Mutating a nanobody against a phosphotyrosine protein phosphatase I domain-containing protein

The target, from Cucujiformia, may be a single domain of the full protein: MQIEDEDFLEFDYIFGMDDKNISNLKGQQPPESRAKILLLGDFDPEGDKIIRDPYYDSGSEGFEKCYQQCVRSCNGFLDQLEQGKI

The starting nanobody: QVQLVESGGGSVQAGGSLRLSCAASGQTDGISSIGWFRQAPGKEREGVAALFLRGGTTYYADSVKGRFTVSLDNAKNTVYLQMNSLKPEDTALYYCAAYRLIPHSGFFIIMRTYWGQGTQVTVSA

Predicted starting complex, target first:
């Protein structure tokens, strides 16, 4: 994990891809940080909550799925933010 | 990093029209959405309309559907809010906001929100 303490202080939201990622980010967050650490897939309208790292996949299918999950989830988050639900 | 400048506010009679502009400059790569919010005196800030730059989808609050239209001029990095059939209830300070999403090493995404200074819209009965 290469996030810096300064990053926690400058950003409003930090999205982790899975539960382990979330735990690691929260463990690194400085006490003065106001950034909200959220599971990105919680905002996926298709309900795919966990975004798996495709790094070791032997084809492009894993990367394509990850990309689509990220796009859907980011759009879902922004839609909820605009609606005042977050 | 990102500067947003609103313009186009003013006073208008009920039934009239105004077009607001939100010009973005600076590090605009990674902006995924630009939205319009408004705040009337004594009320909470509320979302009005948004444009999601990937795919061009839009959101509108129920109170403005059919009357307001959001659009983008890519060449100018400017989002417009066309407001028609204005009502006294639309009177508010209107803000634009940009949401910049940044993929980070370590398999996570970071978001920062940027706000403009606001532009006043006043609709007389």
């Amino acid at each position: 994990m290469q996030i810096e303490d300064e990053d926690f202080l400058e950003f409003d939201y930090i999205f982790g891809m899975d539960d382990k990622n979330i735990s690691n980010l929260k463990g690194q967050q400085p006490p003065e940080s106001r950034a909200k650490i959220l599971l990105l897939g919680d905002f996926d309208p298709e309900g795919d909550k966990i975004i798996r790292d495709p790094y070791y996949d032997s084809g492009s299918e894993g990367f394509e799925k990850c990309y689509q999950q990220c796009v859907r989830s980011c759009n879902g988050f922004l839609d909820q933010l605009e609606q005042g639900k977050i | 990093q990102v500067q947003l400048v609103e313009s186009g506010g003013g006073s208008v009679q009920a039934g009239g029209s105004l077009r607001l502009s939100c010009a973005a400059s600076g590090q605009t790569d990674g902006i995924s959405s630009i939205g319009w919010f408004r705040q009337a005196p004594g009320k909470e800030r509320e979302g009005v309309a948004a444009l999601f730059l990937r795919g061009g989808t839009t959101y509108y609050a129920d109170s403005v559907k059919g009357r307001f239209t959001v659009s983008l001029d890519n060449a100018k990095n400017t989002v417009y809010l066309q407001m028609n059939s204005l009502k006294p209830e639309d009177t508010a300070l209107y803000y634009c906001a940009a949401y910049r999403l940044i993929p980070h090493s370590g398999f996570f995404i970071i978001m920062r929100t940027y706000w403009g200074q606001g532009t006043q819209v006043t609709v007389s009965a």

The binder's CDR3 runs along the target strand spanning Asp12 to Gly16, pairing backbone to backbone and laying hydrophobic side chains on the surrounding surface. CDR2 and nearby framework rest against a target helix that presents Leu78 beside the acidic Asp79 and Glu82. Numbering is sequential along each chain and follows no antibody scheme. All structures and binding effects here come from computation, not experiment.

1. The first candidate pairs Phe107Ser with Met111Phe in CDR3. Phe107 lies against target Met17, Cys66 and the stretch from Ile51 to Pro54. Met111 makes backbone hydrogen bonds with target Asp12 and Tyr13 and touches Tyr13 and Phe77. The pair is predicted to destabilize the complex, so the starting design remains the running best. No reliable pose emerges, though losing one ring or crowding in another could be responsible.

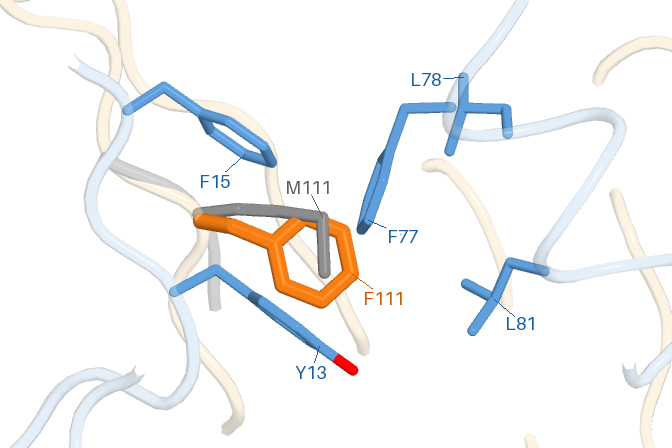
Met111Phe, with the old side chain gray, the new one orange, and target Tyr13, Phe15, Phe77, Leu78 and Leu81 blue. Here and below, any dashes link polar atoms that lie close in one sampled model; a bond that most other predictions lack is treated as absent in the text.

2. Tyr59Asp changes a CDR2 residue resting on target Glu82 and Gln83, while His104Thr changes a CDR3 residue that grazes target Gln2, Ile3 and Asp7. The prediction is a less stable complex, and both are dropped. The new geometry is uncertain, but an aspartate beside target Glu82 would plausibly be repelled.

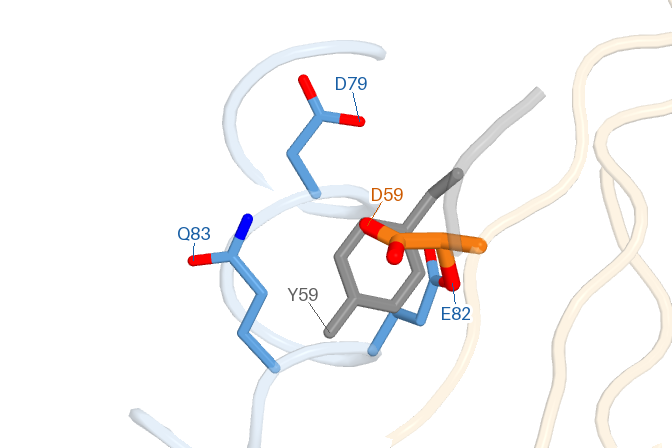
Tyr59Asp beside target Asp79, Glu82 and Gln83.

3. Next come Phe108Val and Arg112Gln in CDR3. Phe108 sits among target Met1, Ile3, Ile14 and Leu25, and Arg112 leans on target Phe11. Together they are predicted to destabilize the complex. Without a dependable structure, one can only suggest that valine covers too little of the hydrophobic patch, or that the positive charge is missed.

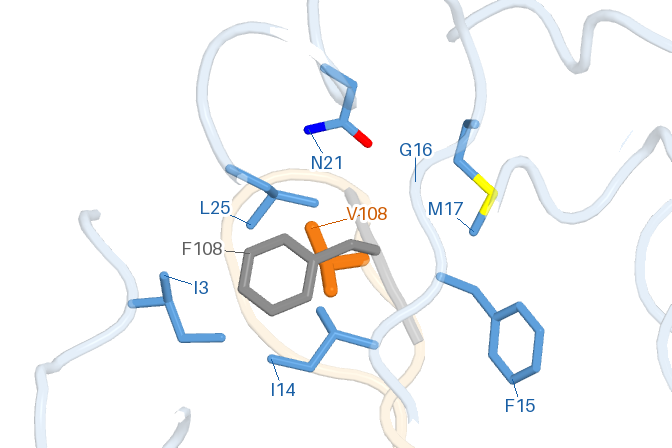
Phe108Val among target Ile3, Ile14, Asn21 and Leu25.

4. Ser105Glu replaces a CDR3 serine that hydrogen-bonds to target Gln2, and Phe108Tyr adds a hydroxyl to the ring in that same hydrophobic patch. Computed stability falls. The binder cannot be placed with confidence, although burying a hydroxyl or introducing a negative charge could each be costly.

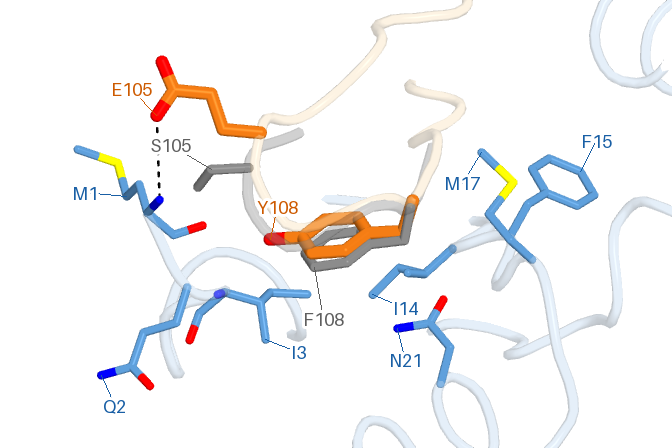
Phe108Tyr and Ser105Glu near target Met1, Gln2, Ile3 and Ile14.

5. This candidate combines Tyr99Phe and His104Pro in CDR3. Tyr99 contacts target Leu78 and Leu81, while His104 only skims the target's N-terminal region. The mutations are predicted to destabilize the complex, and the pose is unresolved. Proline may restrict the loop, or the tyrosine hydroxyl may matter.

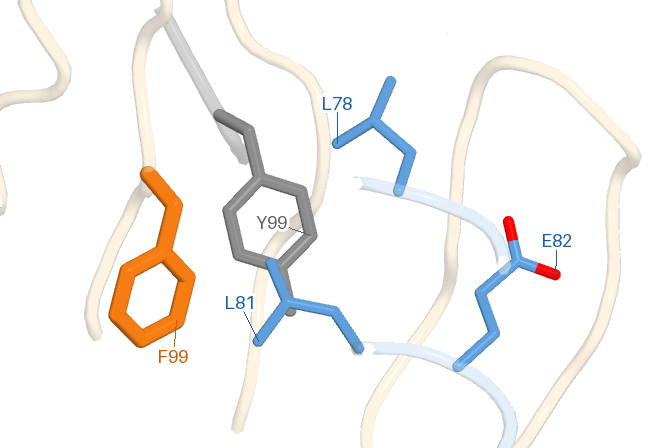
Tyr99Phe against target Leu78, Leu81 and Glu82.

6. Ile109Arg and Thr113Ile both fall along the strand pairing. Ile109 shares a backbone hydrogen bond with target Phe15 and nestles against Phe15, Met17 and Cys70; Thr113 hydrogen-bonds to target Asp12 through backbone and side chain. The modelled complex is destabilized, with no trustworthy pose. Arginine would put a charge in a greasy pocket, and isoleucine lacks threonine's hydroxyl, so either could contribute.

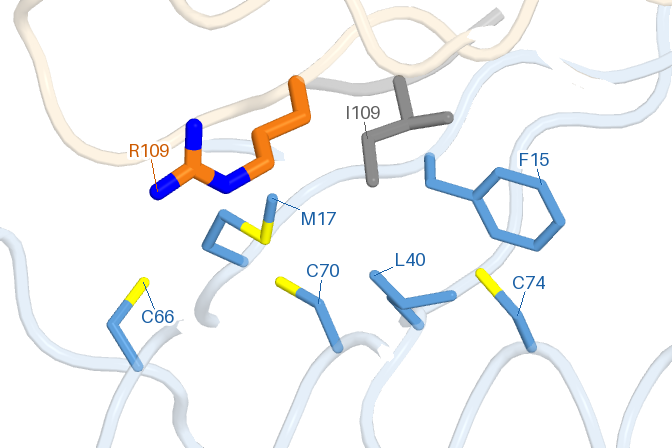
Ile109Arg among target Phe15, Met17, Leu40 and Cys70.

7. Ser33Asp alters a CDR1 residue just within reach of target Leu78, and Leu101Asp alters a CDR3 residue touching target Cys74. This combination is predicted to destabilize the complex. Its contacts cannot be read reliably, but carboxylates seem poorly matched to the nonpolar face of an acidic helix.

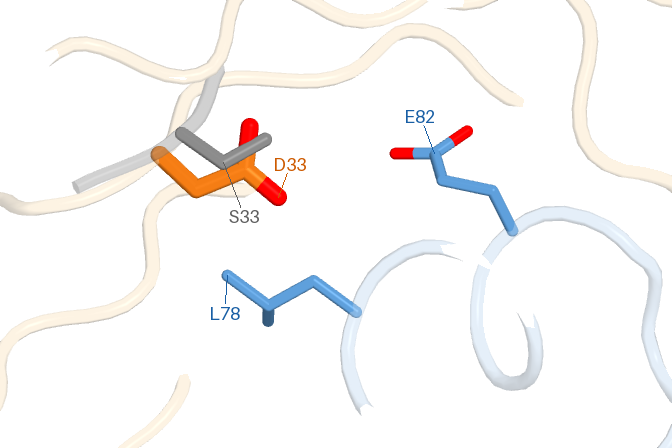
Ser33Asp near target Leu78 and Glu82.

8. Phe52Tyr modifies the CDR2 ring lying on target Leu78 and Asp79, while Ile109His replaces the side chain against target Phe15, Met17 and Cys70. Predicted stability drops, leaving the starting design as the running best. No clear pose is available. Histidine, like arginine, may be too polar for position 109.

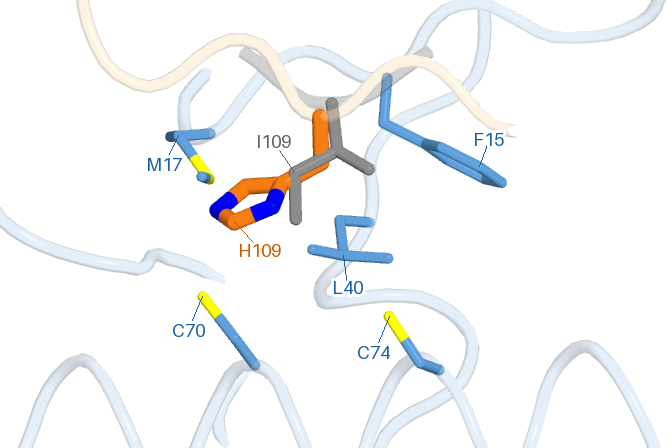
Ile109His among target Phe15, Met17, Cys70 and Cys74.

9. Leu101Met and Arg112Lys change the residues touching target Cys74 and Phe11, respectively. They are predicted to stabilize the complex greatly, and both enter the running best. Met101 reaches target Phe15 and Leu78 as well as Cys74. Lys112 stays on target Phe11 and hydrogen-bonds to the backbone of Glu10. Elsewhere, binder Ile110 gains target Ile14, while binder Thr113 loses its side-chain bond to target Asp12. Both mutations probably refine the fit while preserving the chemistry, but their shares cannot be separated.

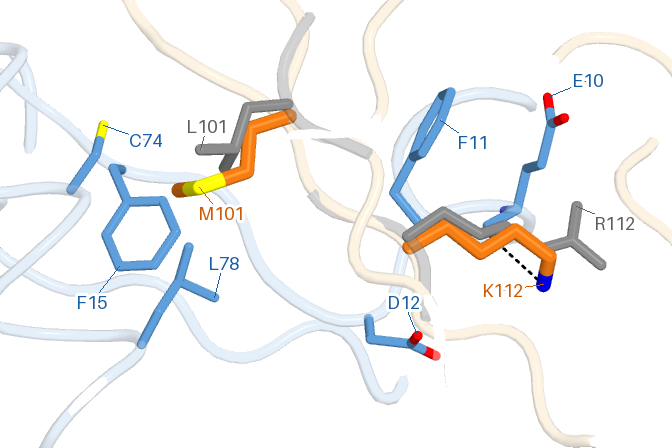
Leu101Met and Arg112Lys with target Glu10, Phe11, Phe15, Cys74 and Leu78.

10. Phe52Leu and Tyr99Ala replace two rings on the target helix, the first over Leu78 and Asp79, the second over Leu78 and Leu81. The candidate is predicted to destabilize the complex and is set aside. Leu52 touches target Asn75 and Leu78, but Ala99 hardly reaches Leu78. Lost coverage of the helix likely outweighs small gains by binder Ser33 and Thr113.

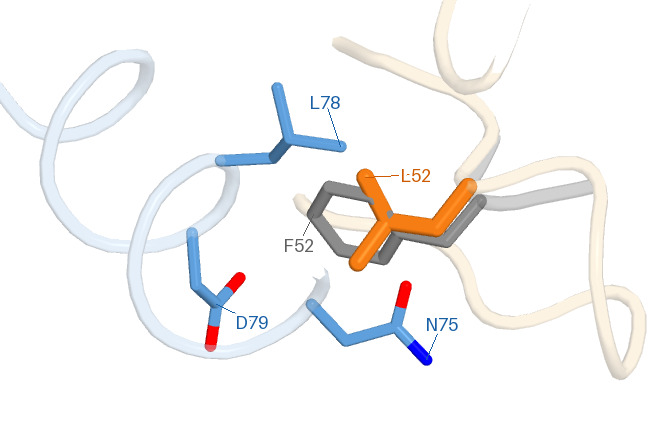
Phe52Leu beside target Asn75, Leu78 and Asp79.

11. Phe107Gly removes the ring lying against target Met17, Cys66 and Ile51 to Pro54. Met111Leu changes the strand-pairing residue that now touches target Tyr13, Phe15 and Phe77. A large destabilization is predicted, and no credible pose results. The missing ring could matter, or branched leucine may fit badly where flexible methionine lies.

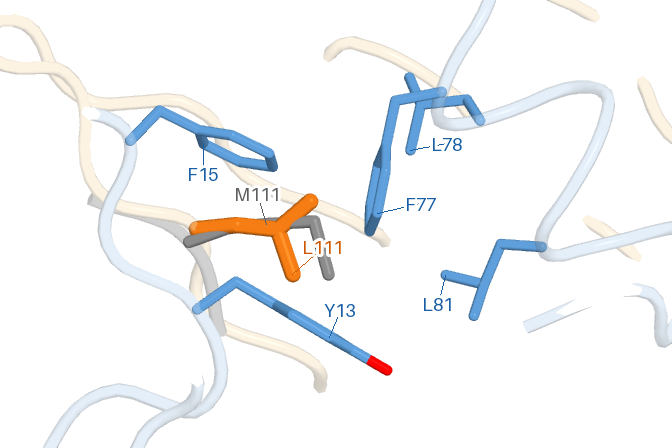
Met111Leu among target Tyr13, Phe15, Phe77 and Leu81.

12. Here Phe107Gly, removing the same broadly contacting ring, comes with His104Lys, at the histidine that grazes target Gln2, Ile3 and Asp7. The pair is predicted to stabilize the complex, and both are carried forward. Lys104 forms a salt bridge with target Asp7 and lies along Met1 and Ile3, while Gly107 makes only glancing contact. Binder Ser105 gains a backbone bond to target Met1 and binder Ile102 meets target Phe11, though binder residues 108, 109 and 112 give up some contact. The new anchoring may outweigh the lost ring. Since glycine is tolerated here, suspicion in the previous candidate shifts toward Met111Leu.

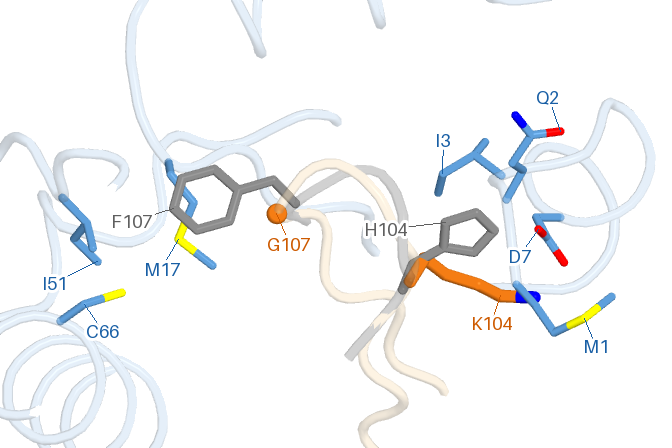
Phe107Gly and His104Lys with target Met1, Ile3, Asp7, Met17 and Cys66.

13. Lys104Arg changes the residue bridging to target Asp7, and Ser105Ile changes the one hydrogen-bonded to the backbone of target Met1 and Gln2. Predicted stability is essentially unchanged, so the running best stands. Arg104 keeps the salt bridge. Ile105 retains the backbone pairing with target Met1 and trades side-chain hydrogen bonds for packing, apparently an even exchange.

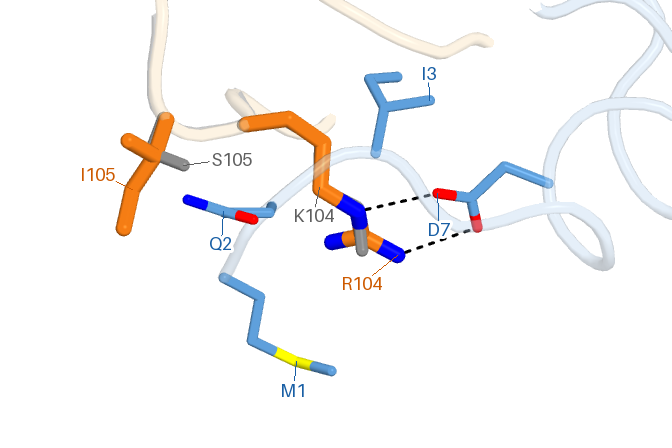
Lys104Arg and Ser105Ile beside target Met1, Gln2, Ile3 and Asp7.

14. Ser32Ala affects a CDR1 residue that brushes target Leu78, and Phe52Arg replaces the ring on target Leu78 and Asp79. The complex is predicted to be strongly stabilized, making this the running best. Arg52 forms salt bridges with target Asp79 and Glu82, hydrogen-bonds to Asn75 and still covers Leu78, which binder Ala32 now also contacts. Binder Ser33 bonds to target Glu82, and binder Tyr99 switches its hydrogen bond from that glutamate to the backbone of target Leu81. Arginine's long stem and charged tip seem well suited to this mixed surface, although alanine may contribute too.

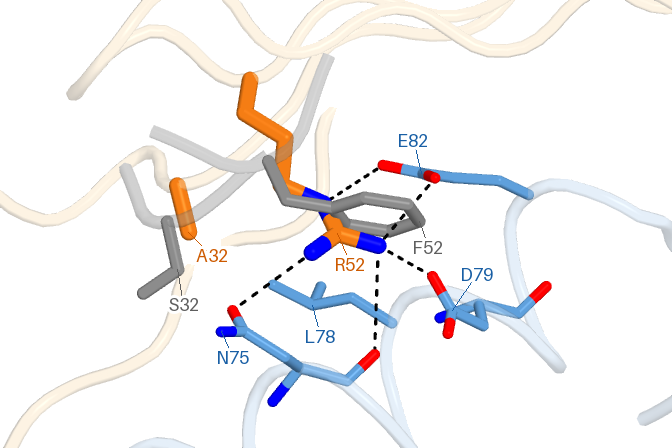
Phe52Arg and Ser32Ala with target Asn75, Leu78, Asp79 and Glu82.

15. Arg52Lys alters that network around target Asn75, Asp79 and Glu82, while Tyr59Arg replaces the ring on target Glu82 and Gln83. The computed effect is about neutral, and neither is kept. Both new side chains form salt bridges with target Asp79 and Glu82, but the hydrogen bonds from position 52 to target Asn75 disappear. A second cation sharing the same acids may add little, or may just offset that loss.

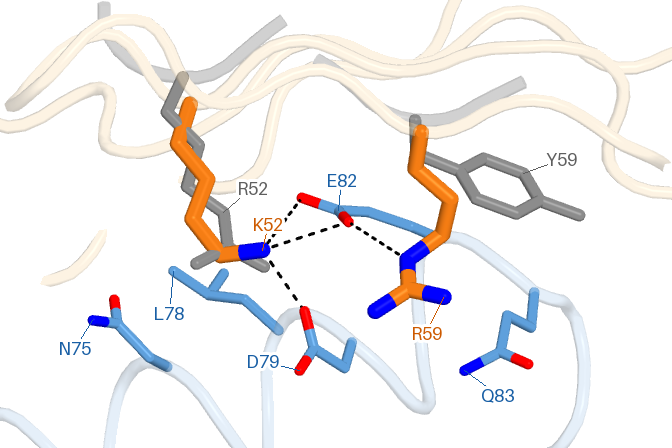
Arg52Lys and Tyr59Arg near target Asn75, Asp79, Glu82 and Gln83.

16. Met101Leu restores the original residue where methionine touches target Cys74 and Leu78, and Gly106Ser changes a CDR3 glycine that scarcely meets target Asn21. The two are predicted to destabilize the complex. Both positions keep the same partners, so the contacts do not explain the result.

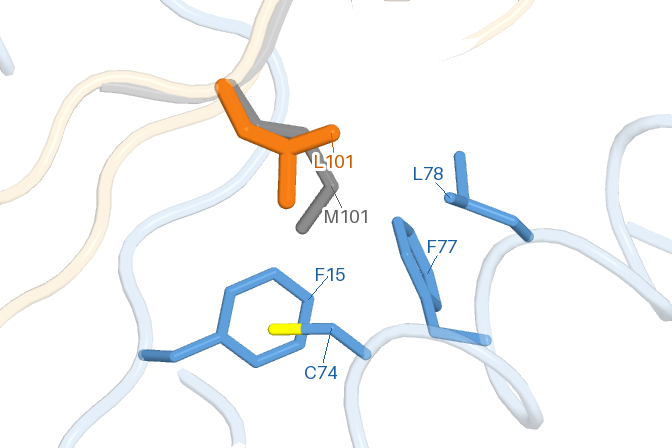
Met101Leu among target Phe15, Cys74, Phe77 and Leu78.

17. Arg52Thr replaces the arginine bridging target Asp79 and Glu82, and Gly107Asp adds a side chain where glycine lightly touches target Phe15, Met17 and Asn21. Modelled stability declines. Thr52 only just reaches target Asn75, Asp107 gains no firm contact, and binder Ala32 and Tyr99 lose interactions with the helix. The missing salt bridges are a likely cause, perhaps compounded by the added negative charge.

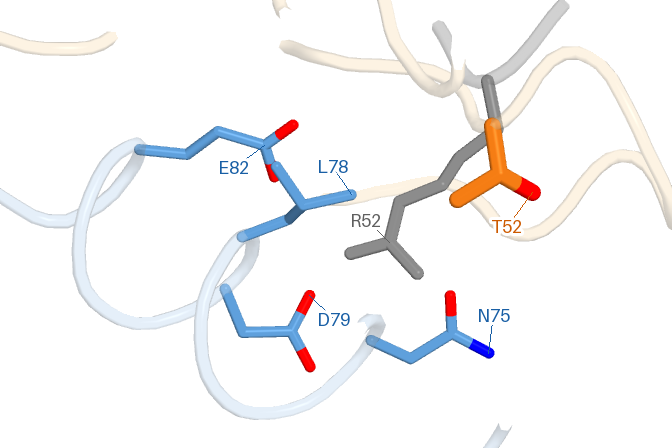
Arg52Thr beside target Asn75, Leu78, Asp79 and Glu82.

18. Arg52Asn and Tyr59Asn put amides in place of the salt-bridging arginine and the ring over target Glu82 and Gln83. This is predicted to destabilize the complex. Asn52 hydrogen-bonds to target Asn75 and Asn59 to target Asp79, but the salt bridges and packing at these positions are gone. Short neutral side chains apparently cannot make up for them.

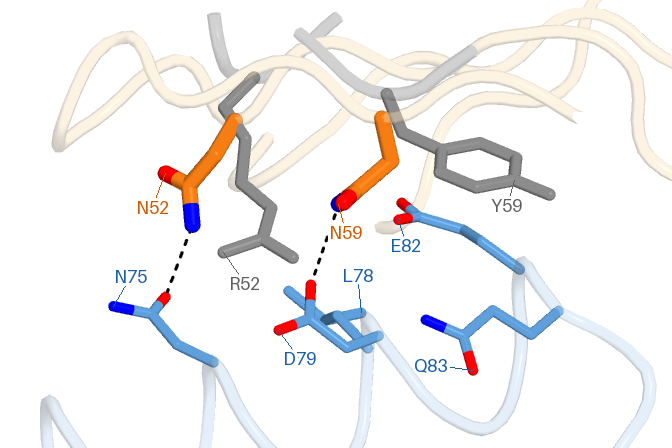
Arg52Asn and Tyr59Asn with target Asn75, Asp79, Glu82 and Gln83.

19. Phe108Ile changes the CDR3 ring now touching target Ile3, Gly16, Asn21 and Leu25, and Ile110Leu changes the residue against target Asp7, Phe11 and Ile14. The pair is predicted to leave stability about where it is, and is not adopted. Ile108 retains only target Asn21 and Leu25, while Leu110 picks up target Ile3, possibly compensating.

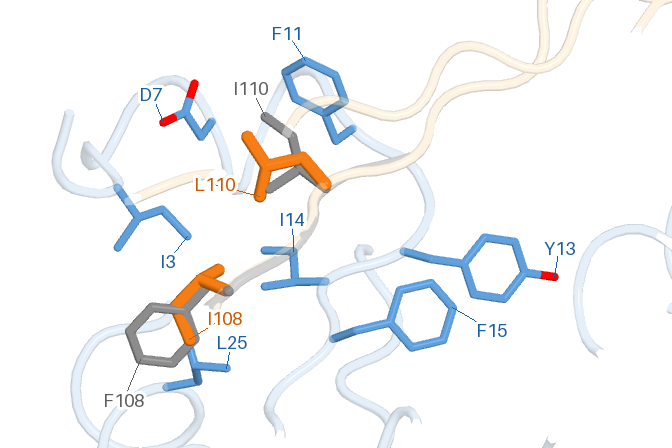
Phe108Ile and Ile110Leu among target Ile3, Asp7, Phe11, Ile14 and Leu25.

The best design overall is candidate 14, which carries Ser32Ala, Phe52Arg, Leu101Met, His104Lys, Phe107Gly and Arg112Lys and is predicted to form a far more stable complex than the starting nanobody.

Its sequence: QVQLVESGGGSVQAGGSLRLSCAASGQTDGIASIGWFRQAPGKEREGVAALRLRGGTTYYADSVKGRFTVSLDNAKNTVYLQMNSLKPEDTALYYCAAYRMIPKSGGFIIMKTYWGQGTQVTVSA

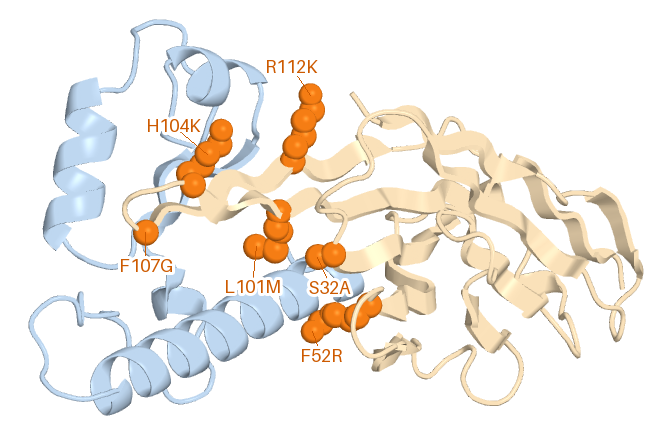
The whole final complex, with the target pale blue, the binder pale orange and side chains that differ from the start as orange spheres.

The predictions favor a binder that pairs its CDR3 backbone with the target strand and surrounds a hydrophobic core with well-placed positive charges. Binder Ile109 and Met111 carry the pairing, with Phe108 and Ile110 packing alongside; isoleucine and leucine together serve about as well at those last two positions. On the target helix, the favored set is binder Ala32, Tyr99 and Met101, gathered around target Leu78.

At the edges, the predictions favor long cations: arginine at binder position 52 for target Asp79 and Glu82 (or lysine, when accompanied by Arg59), lysine or arginine at 104 for target Asp7, and lysine at 112 for target Glu10. Binder position 107 can do without its ring when Lys104 is present, however extensive that ring's contacts look.

The predictions disfavor acidic substitutions facing this site, polar residues at 109, short side chains at 52, and replacing Tyr99 or Met111 with the residues tried. Because every candidate changes two residues, these preferences are inferences from pairs.